# A nanobody against a GIY-YIG domain protein

The target was a GIY-YIG domain-containing protein from Bacteroidota. The binding site combined a helix face, an exposed strand with the loop leading into it, and a hydrophobic patch near the C-terminus. The structures were computed, so every effect on binding here is a prediction rather than a measurement.

Target sequence: MSKFHVYILFSEALNKYYIGSTQDINIRLEKHLQSKQGFTSKAKDWVLVYSEEFKIRTEAIRRERQIKKWKSRIMIEKLFKK

Starting nanobody: EVQLLESGGGEVQPGGSLRLSCAASGFTLSSYSMSWYRQAPGKQREWVSIILSGGDTDYAESVKGRFTISRDNAKNTLYLQMSSLRAEDTAVYYCARQQQVSGSGSYRKLGLYWGQGTLVTVKP

Backbone model:
């Protein structure tokens, strides 16, 4: 059964969060760490700090967009400090 | 249960060498990206080096050319070979692995599995 994930990475070096969605978080994290271009290529200390699981791809995409629209470090941190 | 145990720290003179070890249990080390971090007194923890599951390596600019990350898959052990040590390399060194996403549910709090650290002191 396929599952979809919204995930949040944190880089201490950049002091930044990254939000994305994927079917396989472990594979996607390896791709971020191997990346030579784009935002995530600016650091190699990305750590997966949060994930949410969905059965339906469009629900995961909607959640990803919702979290990105917060543009708020405090709101993001409330997701995993509960 | 995932466990990481660092060893090999100690005192060394500037220009000296040490090899740190990180014995892993509860998982197959070569299936994961593994990292070294360090924390000097009064400073934030910083990334030092990574070895990806496929074997590619990378280093913080401050240690590039002086430190080498490696692993021994038969011993399930990660290493950090340090050479040309400087006073600014004094820190507690930690090995680390990403926590896995497991089970089902609406959300997961995640992070890194850490060892307890091993102290490296480079005398001035």
């Amino acid at each position: 059964m396929s599952k979809f994930h919204v995930y949040i990475l944190f880089s201490e070096a950049l002091n930044k969060y990254y939000i994305g969605s994927t079917q396989d978080i472990n594979i996607r994290l390896e791709k971020h760490l191997q990346s030579k271009q784009g935002f995530t290529s600016k650091a190699k200390d990305w750590v997966l700090v949060y994930s949410e699981e969905f059965k339906i791809r469009t629900e995961a995409i909607r959640r990803e967009r919702q979290i990105k629209k917060w543009k708020s470090r405090i709101m993001i941190e409330k997701l995993f400090k509960k | 249960e995932v466990q990481l145990l660092e060893s090999g720290g100690g005192e060394v003179q500037p220009g000296g060498s040490l090899r740190l070890s990180c014995a892993a249990s509860g998982f197959t080390l070569s299936s994961y990206s593994m990292s070294w971090y360090r924390q000097a007194p009064g400073k934030q923890r910083e990334w030092v080096s990574i070895i990806l599951s496929g074997g590619d390596t990378d280093y913080a600019e401050s240690v590039k050319g002086r430190f080498t990350i490696s692993r021994d898959n038969a011993k399930n052990t990660l290493y950090l070979q340090m050479s040309s040590l400087r006073a600014e390399d004094t820190a507690v060194y930690y090995c680390a692995r990403q926590q896995q996403v497991s089970g089902s549910g609406s959300y997961r709090k995640l992070g890194l599995y850490w060892g307890q650290g091993t102290l490296v002191t480079v005398k001035p």

Numbering runs sequentially along each chain, without an antibody scheme. In the starting model, the nanobody's CDR1 and CDR2 loops met the helix around target E30 and L33. CDR3 ran beside the strand, pairing its backbone with target L48, V49 and S51. Each variant was made from, and compared with, the best design so far, which we'll call the incumbent.

## CDR3 and the target strand

The first variant combined Q98→R and G111→S. Binder Q98 had rested against target L29, V47 and L48, and both it and G111 had hydrogen-bonded to the L48 backbone. The pair was predicted to diminish binding. The nanobody could no longer be placed reliably, and neither substitution could be singled out as the cause.

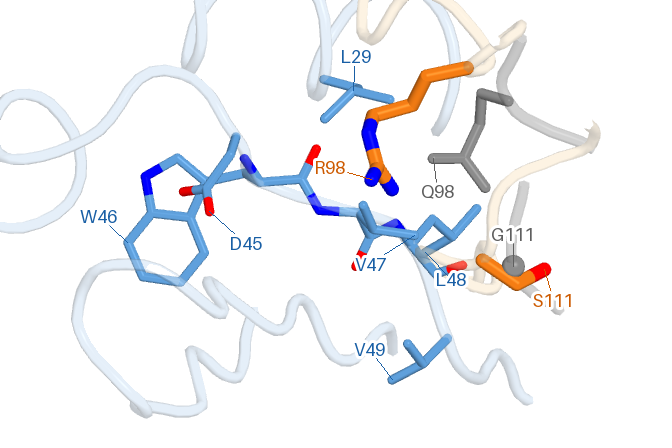
Q98→R and G111→S laid onto the earlier pose near target L29 and D45 to V49, with old side chains gray, new ones orange and target residues blue. Each close-up shows one of several predicted models, with close polar atoms joined by dashes; some don't hold up in repeat predictions, and the text doesn't count them.

Next came G105→L with R108→Q. Binder G105 had only grazed target E53, while R108 had paired its backbone with target S51. This variant was expected to help, and it became the incumbent. Both contacts stayed much the same, and binder Q98 lost touch with target V47, so the contacts did not explain the gain.

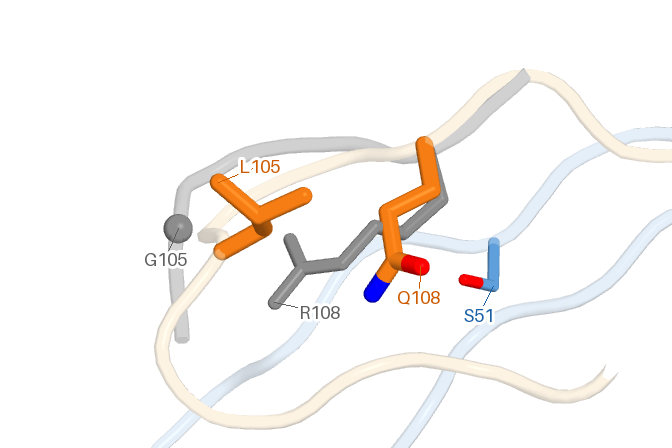
R108→Q and G105→L, shown with target S51.

Y107→G and L110→Y then changed two side chains along the strand. Binder Y107 had leaned on target Y50 and E52, and binder L110 on target L48 and V49, with a backbone hydrogen bond to V49. Predicted binding diminished sharply, and no dependable arrangement emerged. Losing one ring might have removed useful packing, or adding the other might have crowded the strand.

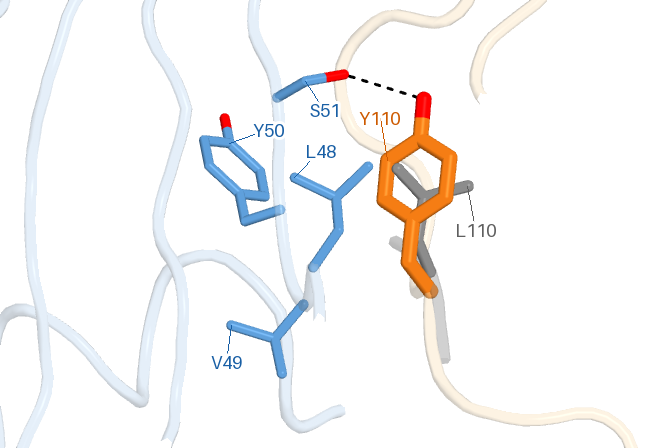
L110→Y beside target L48, V49, Y50 and S51.

Another variant paired Q98→Y with S106→T. Binder Q98 had contacted target L29 and L48, and S106 had shared a backbone hydrogen bond with target E53. Together the substitutions were expected to hurt. The nanobody shifted: Y98 lay against target L33 and K44 and bonded to the K44 backbone, while T106 found no steady partner. Binder Y37, D58 and V101 gained polar contacts, but these apparently did not make up for what was lost, including binder Y107's contact with target E52.

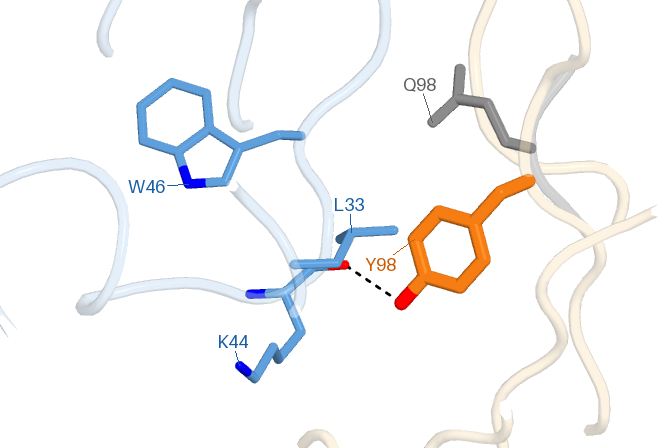
Q98→Y near target L33, K44 and W46, with the old binder laid onto the new pose.

## The C-terminal patch and the neighboring strand

K109→V replaced a binder lysine that had rested on target F80. It was predicted to boost binding, and V109 joined L105 and Q108 in the incumbent. Valine touched the same phenylalanine. A compact hydrocarbon probably suited that ring better than a flexible, charged chain, and valine's preference for extended backbones may have steadied the strand pairing.

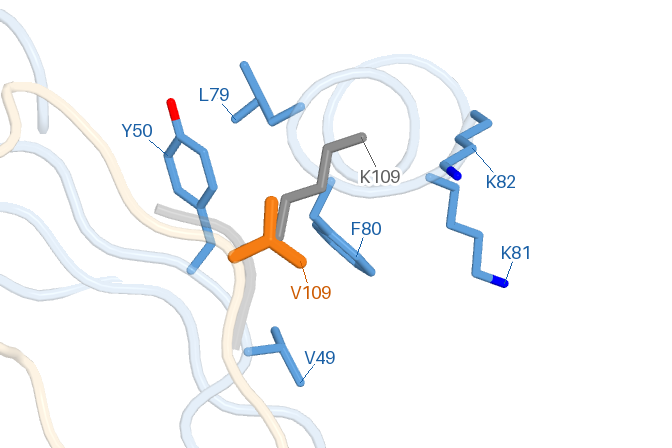
K109→V among target V49, Y50, L79 and F80.

From there, Q108→F and V109→R were tried together. Binder Q108 had paired with the backbone of target S51, and V109 had contacted target F80. The combination was expected to hurt badly, and the model could not settle on a placement. Returning a charge to the hydrophobic patch was one plausible cost, but the new phenylalanine could also have been responsible.

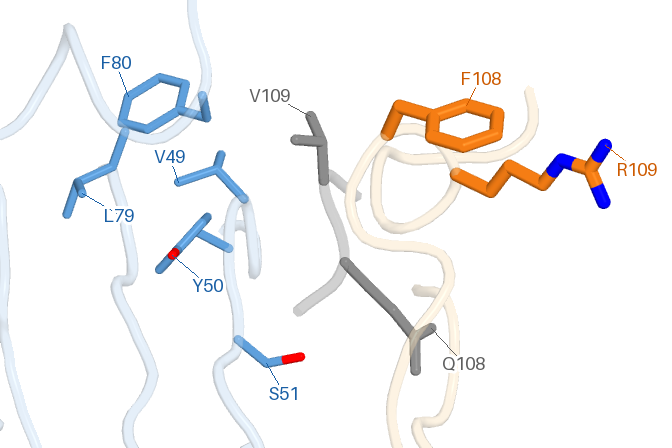
Q108→F and V109→R laid onto the earlier pose, near target V49, Y50, S51, L79 and F80.

What about Q98→Y alone? It again replaced the binder glutamine that had touched target L29 and bonded to the L48 backbone. It was predicted to diminish binding greatly. Once more the nanobody shifted, with Y98 meeting target L33 and K44. Binder D58 gained salt bridges to target K36 and K44, yet binder S106 lost its backbone bond to target E53 despite being unchanged. The bulky ring seemed to pull CDR3 out of its fit along the strand.

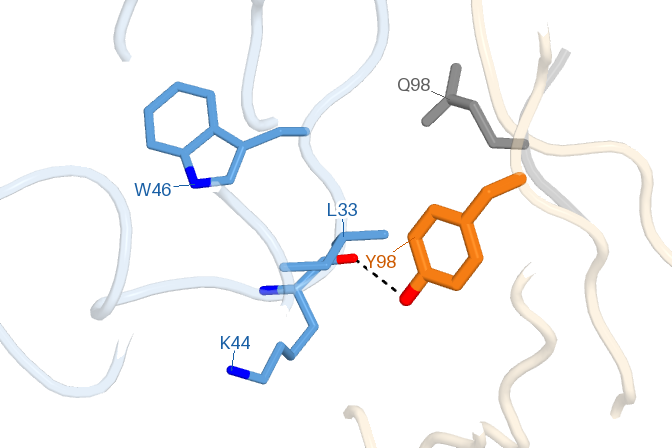
Q98→Y with target L33, K44 and W46, the old binder superimposed on the new pose.

Q108→L changed a binder residue whose contact with target S51 had been through the backbone. This substitution was expected to hurt severely, and it left the binding geometry uncertain. Leucine can make the same backbone bond, so that contact offered no explanation. With arginine and glutamine both accommodated, and the leucine and phenylalanine variants faring poorly, the position may have preferred a polar side chain.

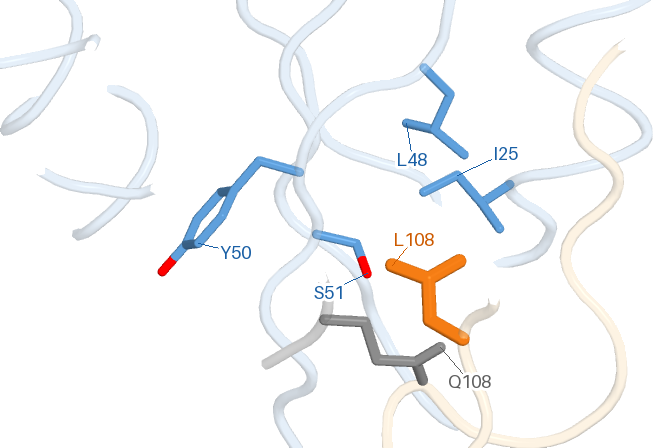
Q108→L laid onto the earlier pose, with target I25, L48, Y50 and S51.

## Along the CDR3 loop

L105→Y put a ring where binder leucine had only brushed target E53. Predicted binding was essentially unchanged, and the incumbent kept L105. Tyrosine made equally little contact, suggesting that this side chain lay at the margin of the interface.

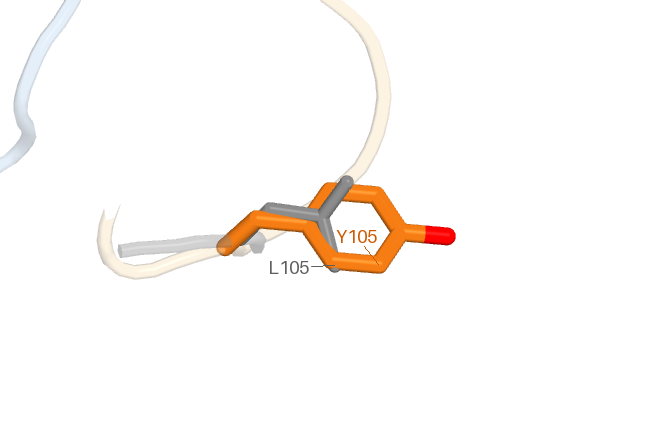
L105→Y, with no target residue close enough to be drawn.

With G111→Y, a side chain appeared where binder glycine had bonded to the backbone of target L48. The change was predicted to diminish binding steeply, and no trustworthy complex resulted. A close approach of the two backbones probably left little room for a ring.

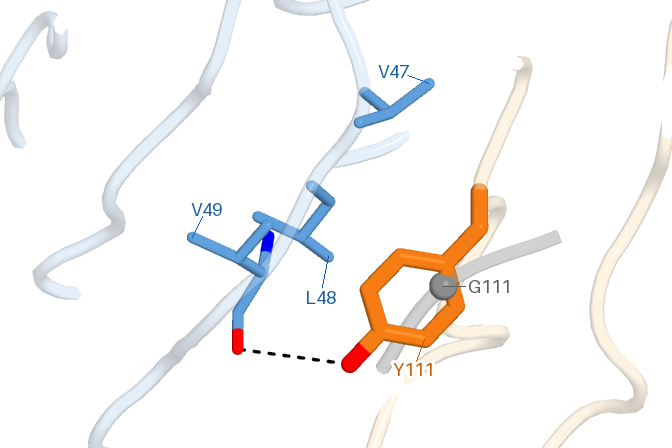
G111→Y beside target V47, L48 and V49.

Back at binder position 98, Q98→I replaced the glutamine lying against target L29 and L48. It was expected to hurt a great deal, and the nanobody's position became unclear. Isoleucine's side chain cannot hydrogen-bond to the L48 backbone. Since tyrosine and the arginine-containing variant had also fallen short, glutamine's particular reach and amide group likely both mattered.

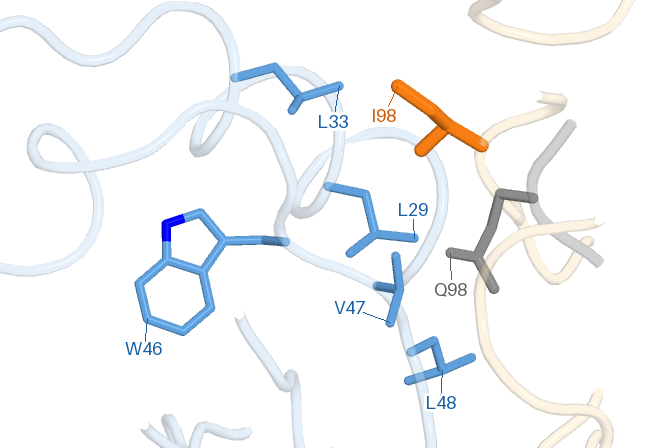
Q98→I among target L29, L33, W46, V47 and L48.

Y107→G, now on its own, removed the binder ring that had covered target Y50 and E52. Predicted binding diminished drastically, with no well-defined placement. The likely costs were lost packing and a floppier loop. This substitution could have sufficed to sink the earlier pair, so the effect of L110→Y remained unknown.

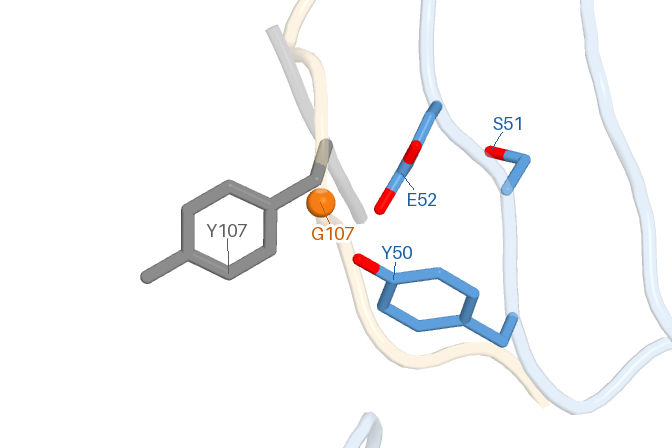
Y107→G opposite target Y50, S51 and E52.

## The helix face and the adjoining strand

Over in CDR2, S53→R replaced a binder serine that had hydrogen-bonded to target E30 through both side chain and backbone. The variant was expected to hurt substantially. Arginine formed a salt bridge with E30, but the serine's bonds were gone. An exposed charge pair on a long, mobile side chain was probably a poor trade for that close fit.

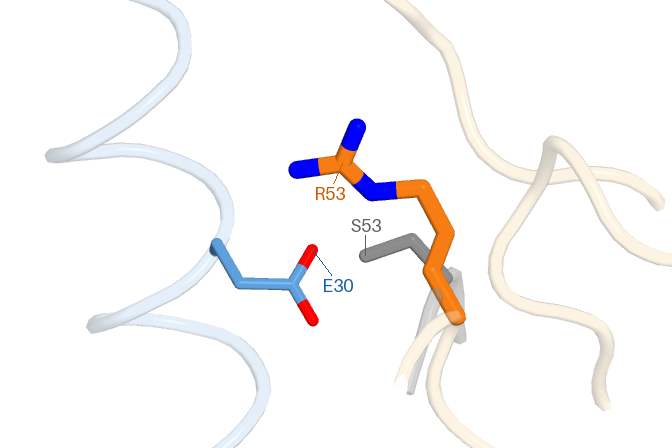
S53→R with target E30.

I50→Q and V109→M altered separate hydrophobic contacts: binder I50 had sat against target L33, and V109 against target F80. The pair was predicted to diminish binding heavily, and the complex could not be modeled with confidence. A polar amide beside leucine might have been costly, as might a longer chain at 109, but their effects were not separated.

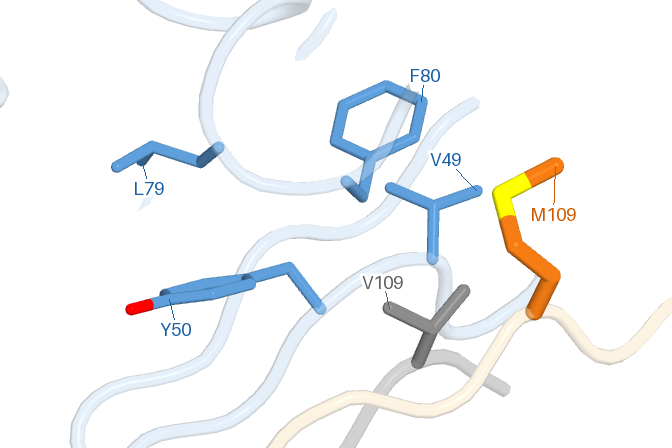
V109→M near target V49, Y50, L79 and F80.

G111→F revisited the binder glycine paired with the backbone of target L48. Phenylalanine was expected to hurt greatly, and it gave no reliable binding arrangement. Because it lacks tyrosine's hydroxyl, the shared problem was probably bulk or the loss of glycine's backbone freedom. The earlier serine-containing variant was consistent with that reading.

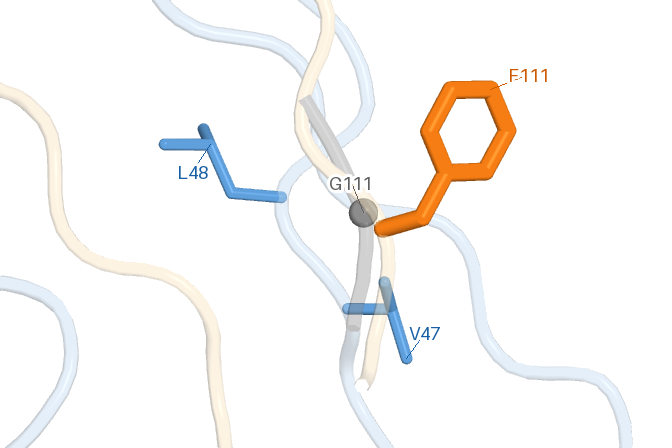
G111→F next to target V47 and L48.

In CDR1, S33→I replaced a binder serine that had hydrogen-bonded to target E30. This was predicted to boost binding, and the variant became the incumbent. Isoleucine gave up that bond and nestled against target L29, E30 and L33. Binder L52 also gained contact with target E30, binder D56 a hydrogen bond to target Q34, and binder D58 a salt bridge to target K44. Covering the helix's leucines probably outweighed the lost bond and helped seat CDR2.

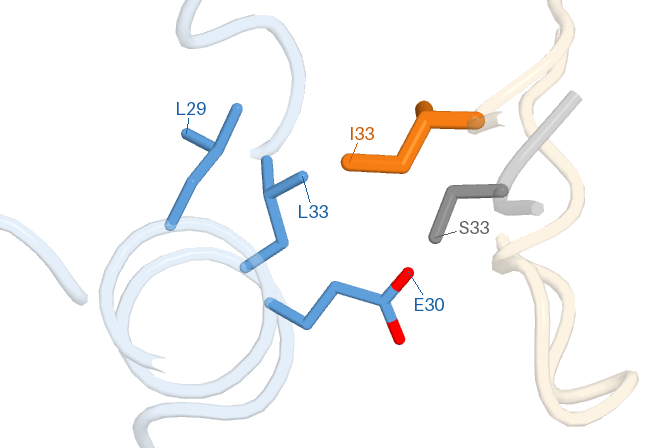
S33→I with target L29, E30 and L33.

## The whole interface

That variant was the best overall, carrying S33→I, G105→L, R108→Q and K109→V. Its interface was modeled confidently, and together the substitutions were predicted to boost binding greatly over the start.

Final nanobody: EVQLLESGGGEVQPGGSLRLSCAASGFTLSSYIMSWYRQAPGKQREWVSIILSGGDTDYAESVKGRFTISRDNAKNTLYLQMSSLRAEDTAVYYCARQQQVSGSLSYQVLGLYWGQGTLVTVKP

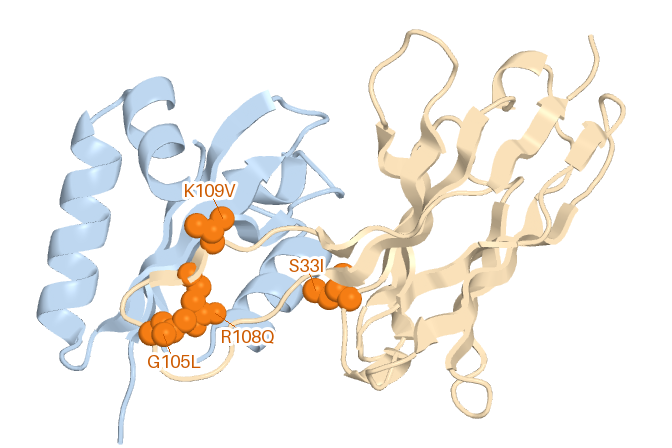
The final complex, with the target pale blue, the binder pale orange and side chains that differ from the start as orange spheres.

So what did this target want from a binder? Along the strand, the predictions favored a CDR3 whose backbone paired with the target at binder positions 106, 108, 110 and 111. They favored glutamine at 98 to reach the backbone of target L48, tyrosine at 107 over target Y50 and E52, a polar side chain at 108, and glycine at 111. Position 105 accepted leucine or tyrosine about equally.

On either side, they favored branched hydrophobic side chains: binder V109 against target F80, and binder I33 against target L29 and L33. Target E30 was better served by a small hydrogen-bonding serine at binder 53 than by arginine.

The predictions argued against rings at binder 98 or 111, isoleucine at 98, leucine at 108, and stripping the side chain from 107. New salt bridges did not rescue variants that gave up the close fit at the helix or along the strand.